The target is a DUF370 domain-containing protein from Clostridiaceae bacterium.

Target sequence: MAMYVNIGADIVMSAKNIIGVFDLDLLSAESVQPTNLKLLKMYEDSGFLHIIGDKIPRMAVLTLTGVWLSPLSPETLRQRLEKS

Starting nanobody, numbered sequentially along the chain: QVQLQESGGGTVQPGGSLKLSCSAAPELYSSSFIMGWFRQAPGQEREFVAGILMIGSRTYYADSVKGRFTISRDNAMNAVYLQMNSVKAEDTAVYYCAAQTRVGKTLGPETFDYWGQGTQVTVSS

All structures and binding outcomes here are computer predictions, and none was measured.

## Mutant 1

G56F, Y60Q and G104N yielded a binder predicted to grip the target far less firmly than the starting design, which remained the reference. In the reference's CDR2, the G56 backbone hydrogen-bonded to target E44, and Y60 lay against target K55 and I56. G104 in CDR3 only grazed target I56. The mutant had no reliable pose. A ring replacing glycine may have crowded the target helix carrying E44, though any of the changes could have contributed.

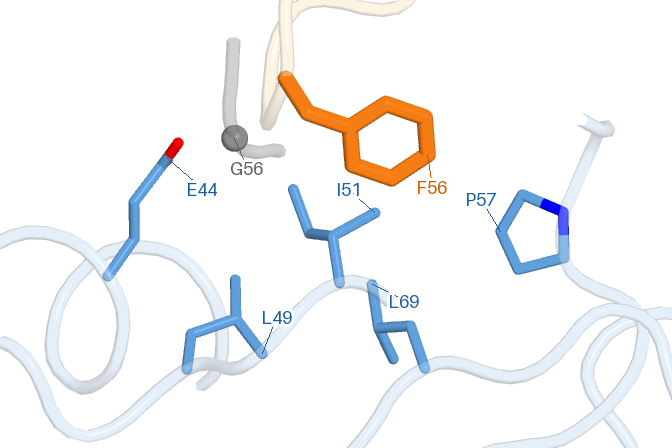
G56F near target E44, L49 and I51, with the old side chain gray, the new one orange and target residues blue. Here and below, any dashes link polar atoms that lie close in one sampled model; a bond that most other predictions lack is treated as absent in the text.

## Mutant 2

With G56L, Y60H and L107F, predicted binding was greatly diminished, and the model could not place the binder with confidence. Binder Y60 and the CDR3 residue L107 had both rested on target I56, so this mutant reshaped two partners of one hydrophobic side chain. It also added bulk at binder position 56 again, and the effects could not be separated.

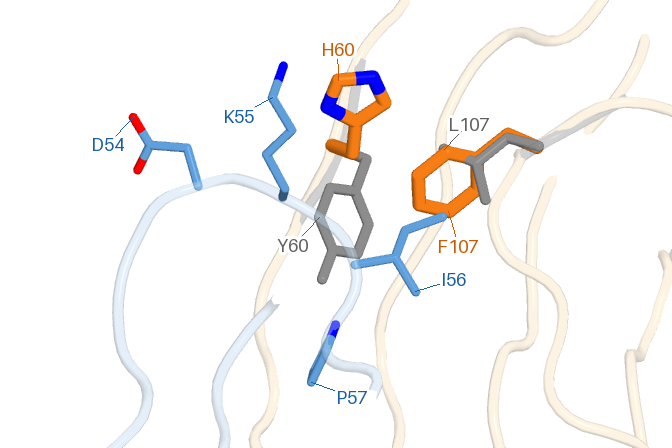
Y60H and L107F, laid onto the reference pose, beside target D54, K55, I56 and P57.

## Mutant 3

I34L, G56I and R102Y came out far behind the reference in the prediction. Binder I34 in CDR1 had been another partner of target I56, while R102 in CDR3 had only brushed target S28. No dependable pose emerged. Three different large residues at binder position 56 had now accompanied the same result, suggesting little room there.

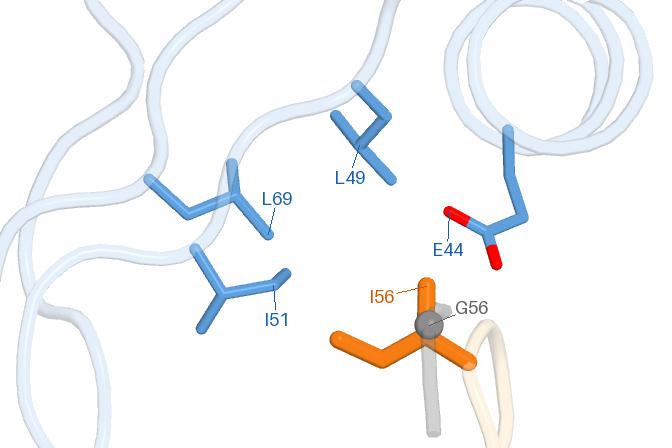
G56I beside target E44, L49, I51 and L69.

## Mutant 4

The F33Y, L53I mutant was predicted to engage the target much less strongly than the reference, with no credible pose. Binder F33 in CDR1 had packed against target L24 and P57, and L53 in CDR2 against target I51 and P57. Both changes were conservative, but an added hydroxyl or a branch nearer the backbone could have spoiled a close fit on this nonpolar patch.

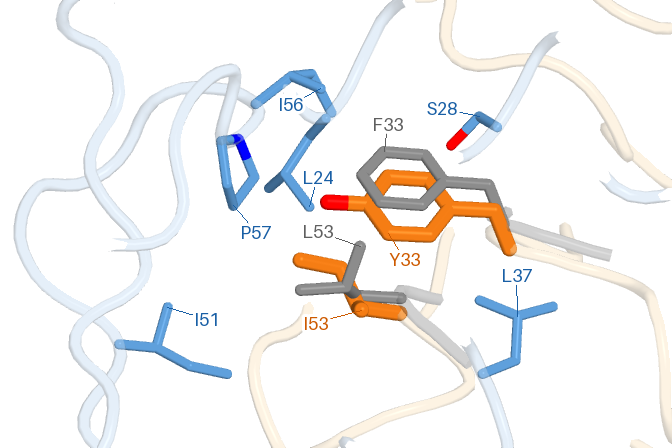
F33Y and L53I among target L24, S28, L37, I51, I56 and P57.

## Mutant 5

Once I55R, T106I and L107Y were introduced, the binder was expected to bind far more loosely, and its placement became uncertain. Binder I55 in CDR2 had sat on L37 and L40 of a target helix. Arginine brought a charge to those leucines, close to target K41, which plausibly suited them poorly. The CDR3 changes also altered the surroundings of target I56, which L107 had covered and T106 had skimmed.

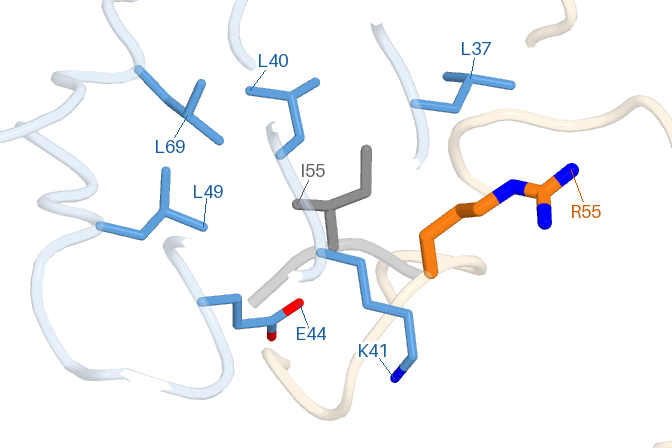
I55R near target L37, L40, K41 and E44.

## Mutant 6

S31T and S32D gave a binder with a weaker predicted grip than the reference. Both CDR1 serines had made only glancing contact with target L37. Binder T31 now packed against target P34, while D32 stayed at the edge of L37. The added contact brought no net benefit, perhaps because a carboxylate beside a leucine was unfavorable.

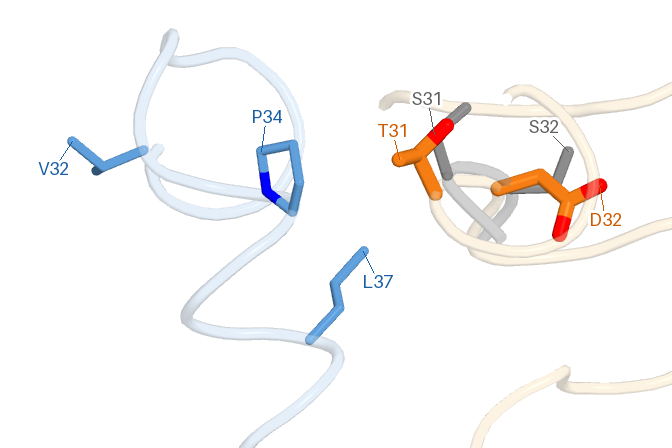
S31T and S32D with target V32, P34 and L37.

## Mutant 7

F33M and T101R enhanced predicted binding, and this mutant became the reference. Binder M33 gave up the phenylalanine's packing on target L24 and P57, only brushing target S28, Q33 and L37. In CDR3, T101 had hardly reached target S28, whereas R101 hydrogen-bonded through its backbone to target Q33.

The neighboring binder R102 gained a hydrogen bond to the backbone of target D25 and packing on S28, although binder V103 lost its packing on D25. CDR3 seemed to have settled differently against the target, but neither change could be credited alone.

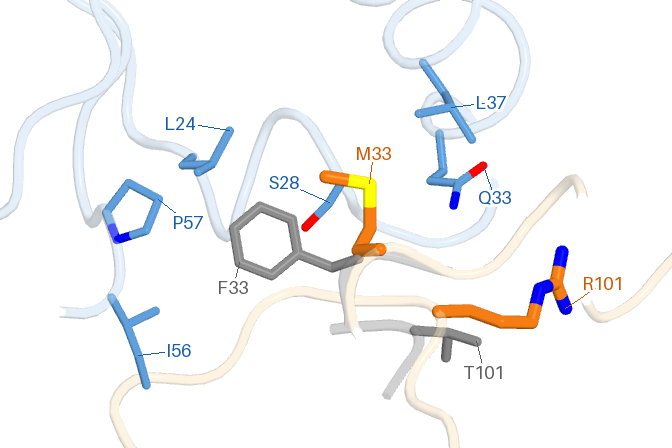
F33M and T101R with target L24, S28, Q33, L37, I56 and P57.

## Mutant 8

In the prediction, M54H with R101S fell far behind the new reference. Binder M54 in CDR2 had lightly touched target E44, and H54 made no lasting contact. The backbone hydrogen bond from binder position 101 moved from target Q33 to S28. Binder R102 lost both its hydrogen bond and its salt bridge to target D25, and binder S30 lost its backbone bond to target K41. R101 may have helped position CDR3, though M54H could also have caused these losses.

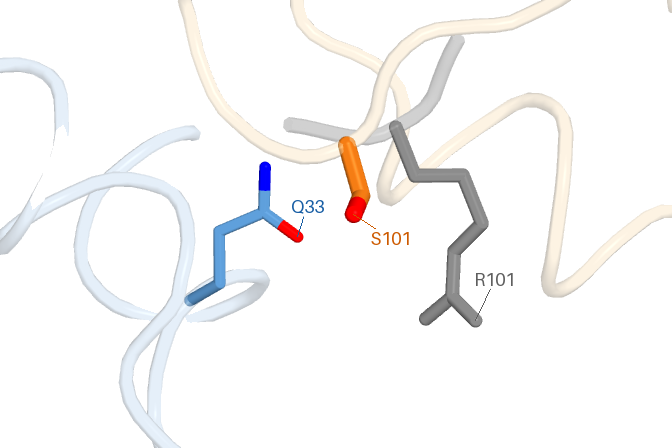
R101S beside target Q33.

## Mutant 9

The M33Y, S57G, R102S mutant engaged the target less strongly than the reference in the model. Binder Y33 packed on target L24 and I56 and hydrogen-bonded to the backbone of P57, while G57 in CDR2 came just within reach of target E44. Binder S102, however, only grazed target S28, giving up arginine's bonds to D25 and its packing on S28 and A29.

Binder I34 and V103 gained packing on target I56 and D25 respectively, but Y60 left target K55 and V103 lost its backbone bond to target S28. The new contacts apparently did not repay the losses.

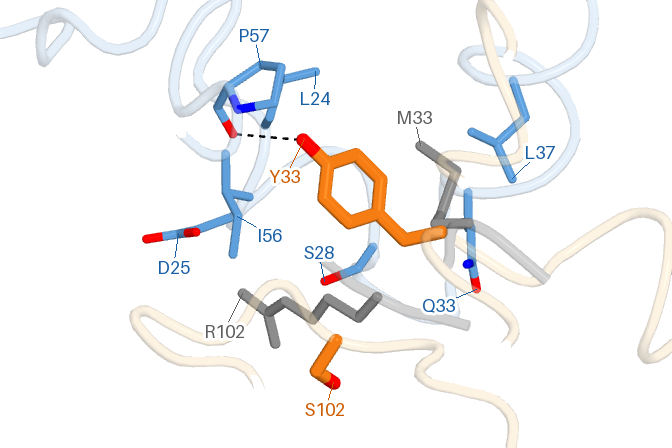
M33Y and R102S with target L24, D25, S28, Q33, L37, I56 and P57.

## Mutant 10

With S30K and M33Y in place, the binder was predicted to bind more loosely. Binder K30 in CDR1 kept the backbone hydrogen bond to target K41, though it brought a like charge to that lysine. Y33 again bonded to the backbone of target P57, but binder R58 lost its packing on target I51, and R102 lost its bond to the target D25 backbone.

Tyrosine at binder position 33 had now twice allowed a pose, which cast some suspicion on L53I in mutant 4, although the backgrounds differed.

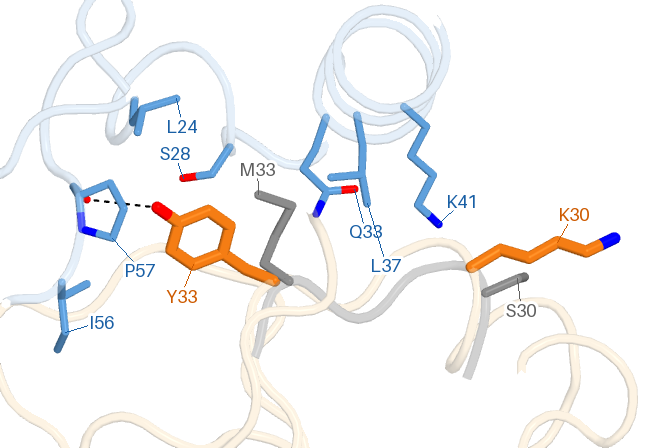
M33Y and S30K with target L24, S28, Q33, L37, K41, I56 and P57.

## Mutant 11

S30N, G56L and Y60K produced a far weaker predicted grip and no trustworthy pose. In the reference, the backbones of binder S30 and G56 bonded to target K41 and E44, and Y60 spread across target D54, K55 and I56. Lysine removed that flat ring and put a positive charge near target K55, while leucine repeated the suspected crowding at binder position 56.

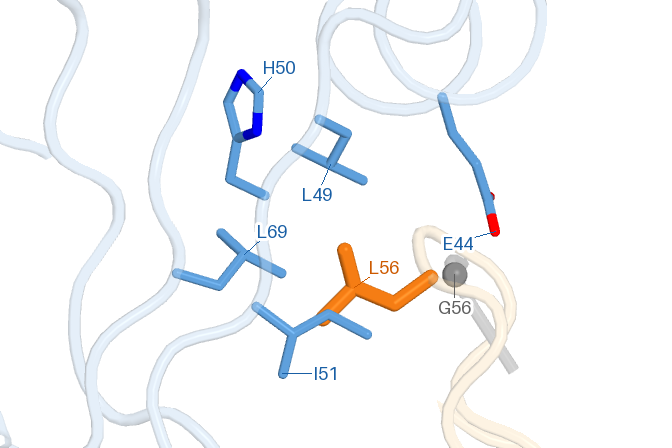
G56L beside target E44, L49, H50, I51 and L69.

## Mutant 12

Under G56Q and R102S, predicted binding was sharply diminished, and no convincing pose was found. Serine could not reproduce binder R102's salt bridge to target D25, but mutant 9 had carried the same change and kept a pose. That pointed toward G56Q, suggesting that a polar side chain fitted near target E44 no better than the hydrophobic ones had.

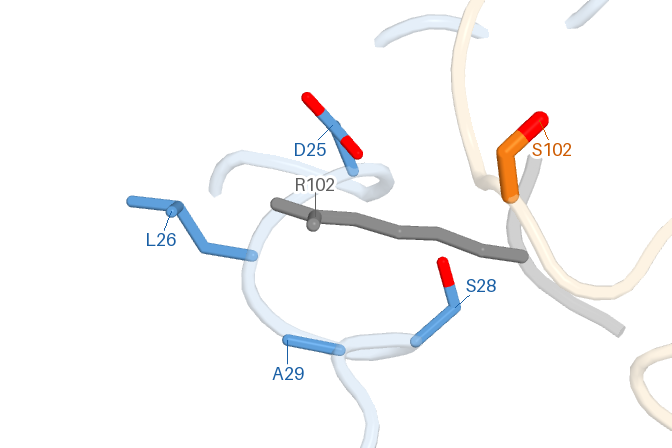
R102S, laid onto the reference pose, with target D25, L26, S28 and A29.

## Mutant 13

I55D, R102H and T106L were computed to land far behind the reference, without a settled pose. Binder I55 had packed on target L37 and K41, and aspartate offered little nonpolar surface in its place. Histidine, shorter than arginine and mostly neutral, was unlikely to maintain R102's salt bridge with target D25. Binder T106 had only skirted target I56, so the other two changes seemed likelier causes.

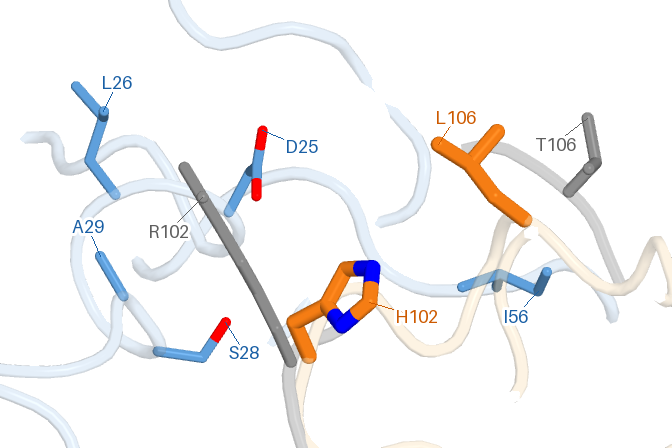
R102H and T106L, laid onto the reference pose, with target D25, L26, S28, A29 and I56.

## Mutant 14

The S30N, S31N, Y60E mutant was expected to engage the target less strongly than the reference. Both asparagines preserved the binder's backbone hydrogen bonds, to target K41 and Q33 respectively. Binder E60 retained packing on target I56 but lost the tyrosine's contacts with D54 and K55. Binder R58 gained packing on target D54, while I55 left target K41. Losing the ring, and placing an acid near target D54, offered the simplest explanation.

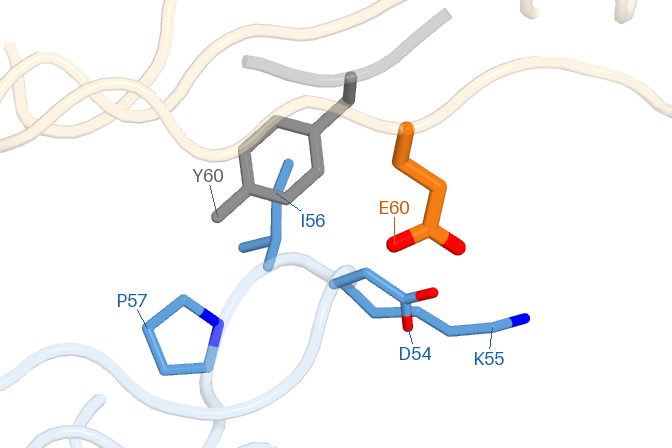
Y60E beside target D54, K55, I56 and P57.

## Mutant 15

Once G56L and V103T were made, modelled binding was far looser and the pose was unresolved. Binder V103 in CDR3 had packed on target L24 and bonded through its backbone to target S28. Threonine has nearly the same shape, though it is more polar. Given the earlier mutants at binder position 56, G56L was the stronger suspect.

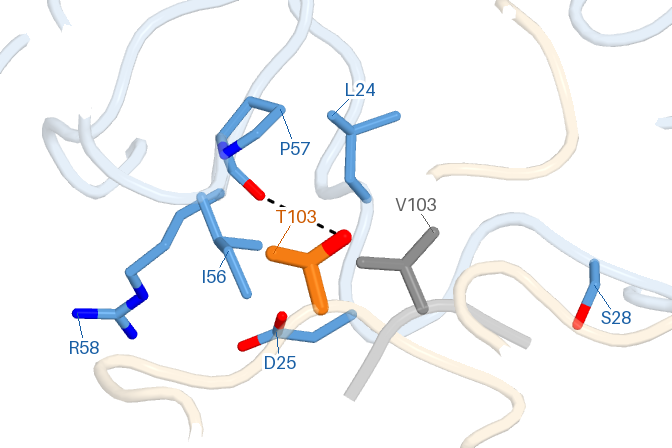
V103T with target L24, D25, S28, I56, P57 and R58.

## Mutant 16

R58K and V103H yielded a binder predicted to grip the target more firmly, and it became the reference. In CDR2, binder K58 kept the packing on target I51 and the hydrogen bond to the G53 backbone. It lost arginine's bond to the I51 backbone but added packing and a salt bridge with target D54.

Binder H103 preserved valine's contacts with target L24 and S28 and added a hydrogen bond to the backbone of target P57. Each change thus added a polar contact without giving up packing, and either could have driven the gain.

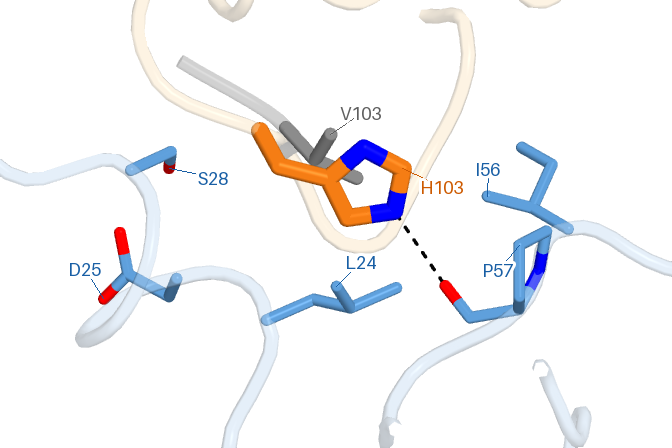
V103H with target L24, D25, S28, I56 and P57.

## Mutant 17

I55V, S57G and K105S enhanced predicted binding and were carried forward. Binder V55 packed only on target L40, where isoleucine had also reached L37 and K41, and G57 dropped serine's faint contact with target E44. In CDR3, K105 had sat close to the like-charged target R58, whereas S105 merely brushed target I56 and R58. With packing reduced, relief of that repulsion was a plausible source of the gain, though K105S was never tested alone.

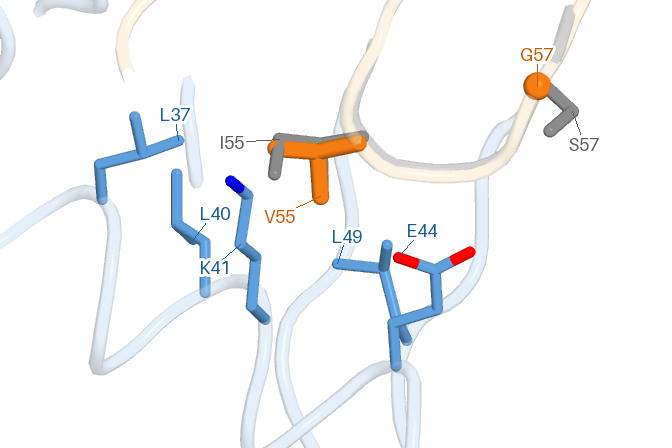
I55V and S57G near target L37, L40, K41, E44 and L49.

## What the predictions favored

Mutant 17 was the best design overall, with a confidently modelled interface and far stronger predicted binding than the start. It carried F33M, I55V, S57G, R58K, T101R, V103H and K105S.

Final sequence: QVQLQESGGGTVQPGGSLKLSCSAAPELYSSSMIMGWFRQAPGQEREFVAGILMVGGKTYYADSVKGRFTISRDNAMNAVYLQMNSVKAEDTAVYYCAAQRRHGSTLGPETFDYWGQGTQVTVSS

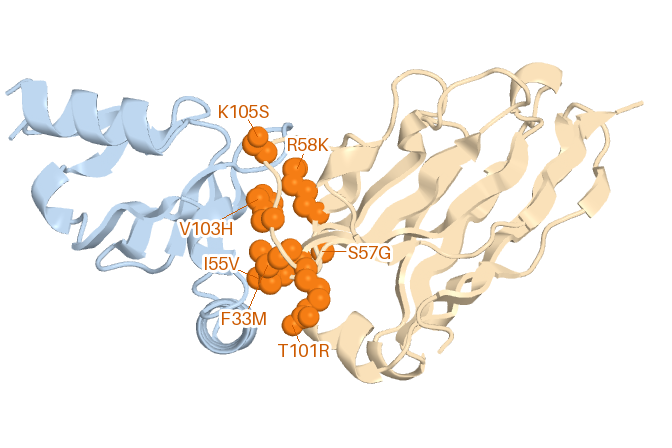
The final complex, with the target pale blue, the binder pale orange and side chains that differ from the start as orange spheres.

Along the target's helices, the predictions favored backbone hydrogen bonds from binder S30 to K41, S31 and R101 to Q33, G56 to E44, and H103 to S28. They also favored methionine at binder position 33 against target S28, an aliphatic residue at 55 against target L40, and arginine at 102 to pair with target D25.

Around the target's G53 to P57 loop, they favored nonpolar packing from binder I34, Y60 and L107 on I56, and from L53 on P57. Lysine at binder position 58 suited target I51, G53 and D54, while histidine at 103 combined packing on target L24 with a bond to the P57 backbone. Small, neutral serine was preferred at binder position 105, near target R58.

The predictions argued most consistently against replacing binder G56, since every such mutant lost its pose. They also disfavored a charge at binder position 55, tyrosine at 33, and replacing Y60, R101 or R102. Every mutant combined changes, so these preferences remained inferences about individual positions.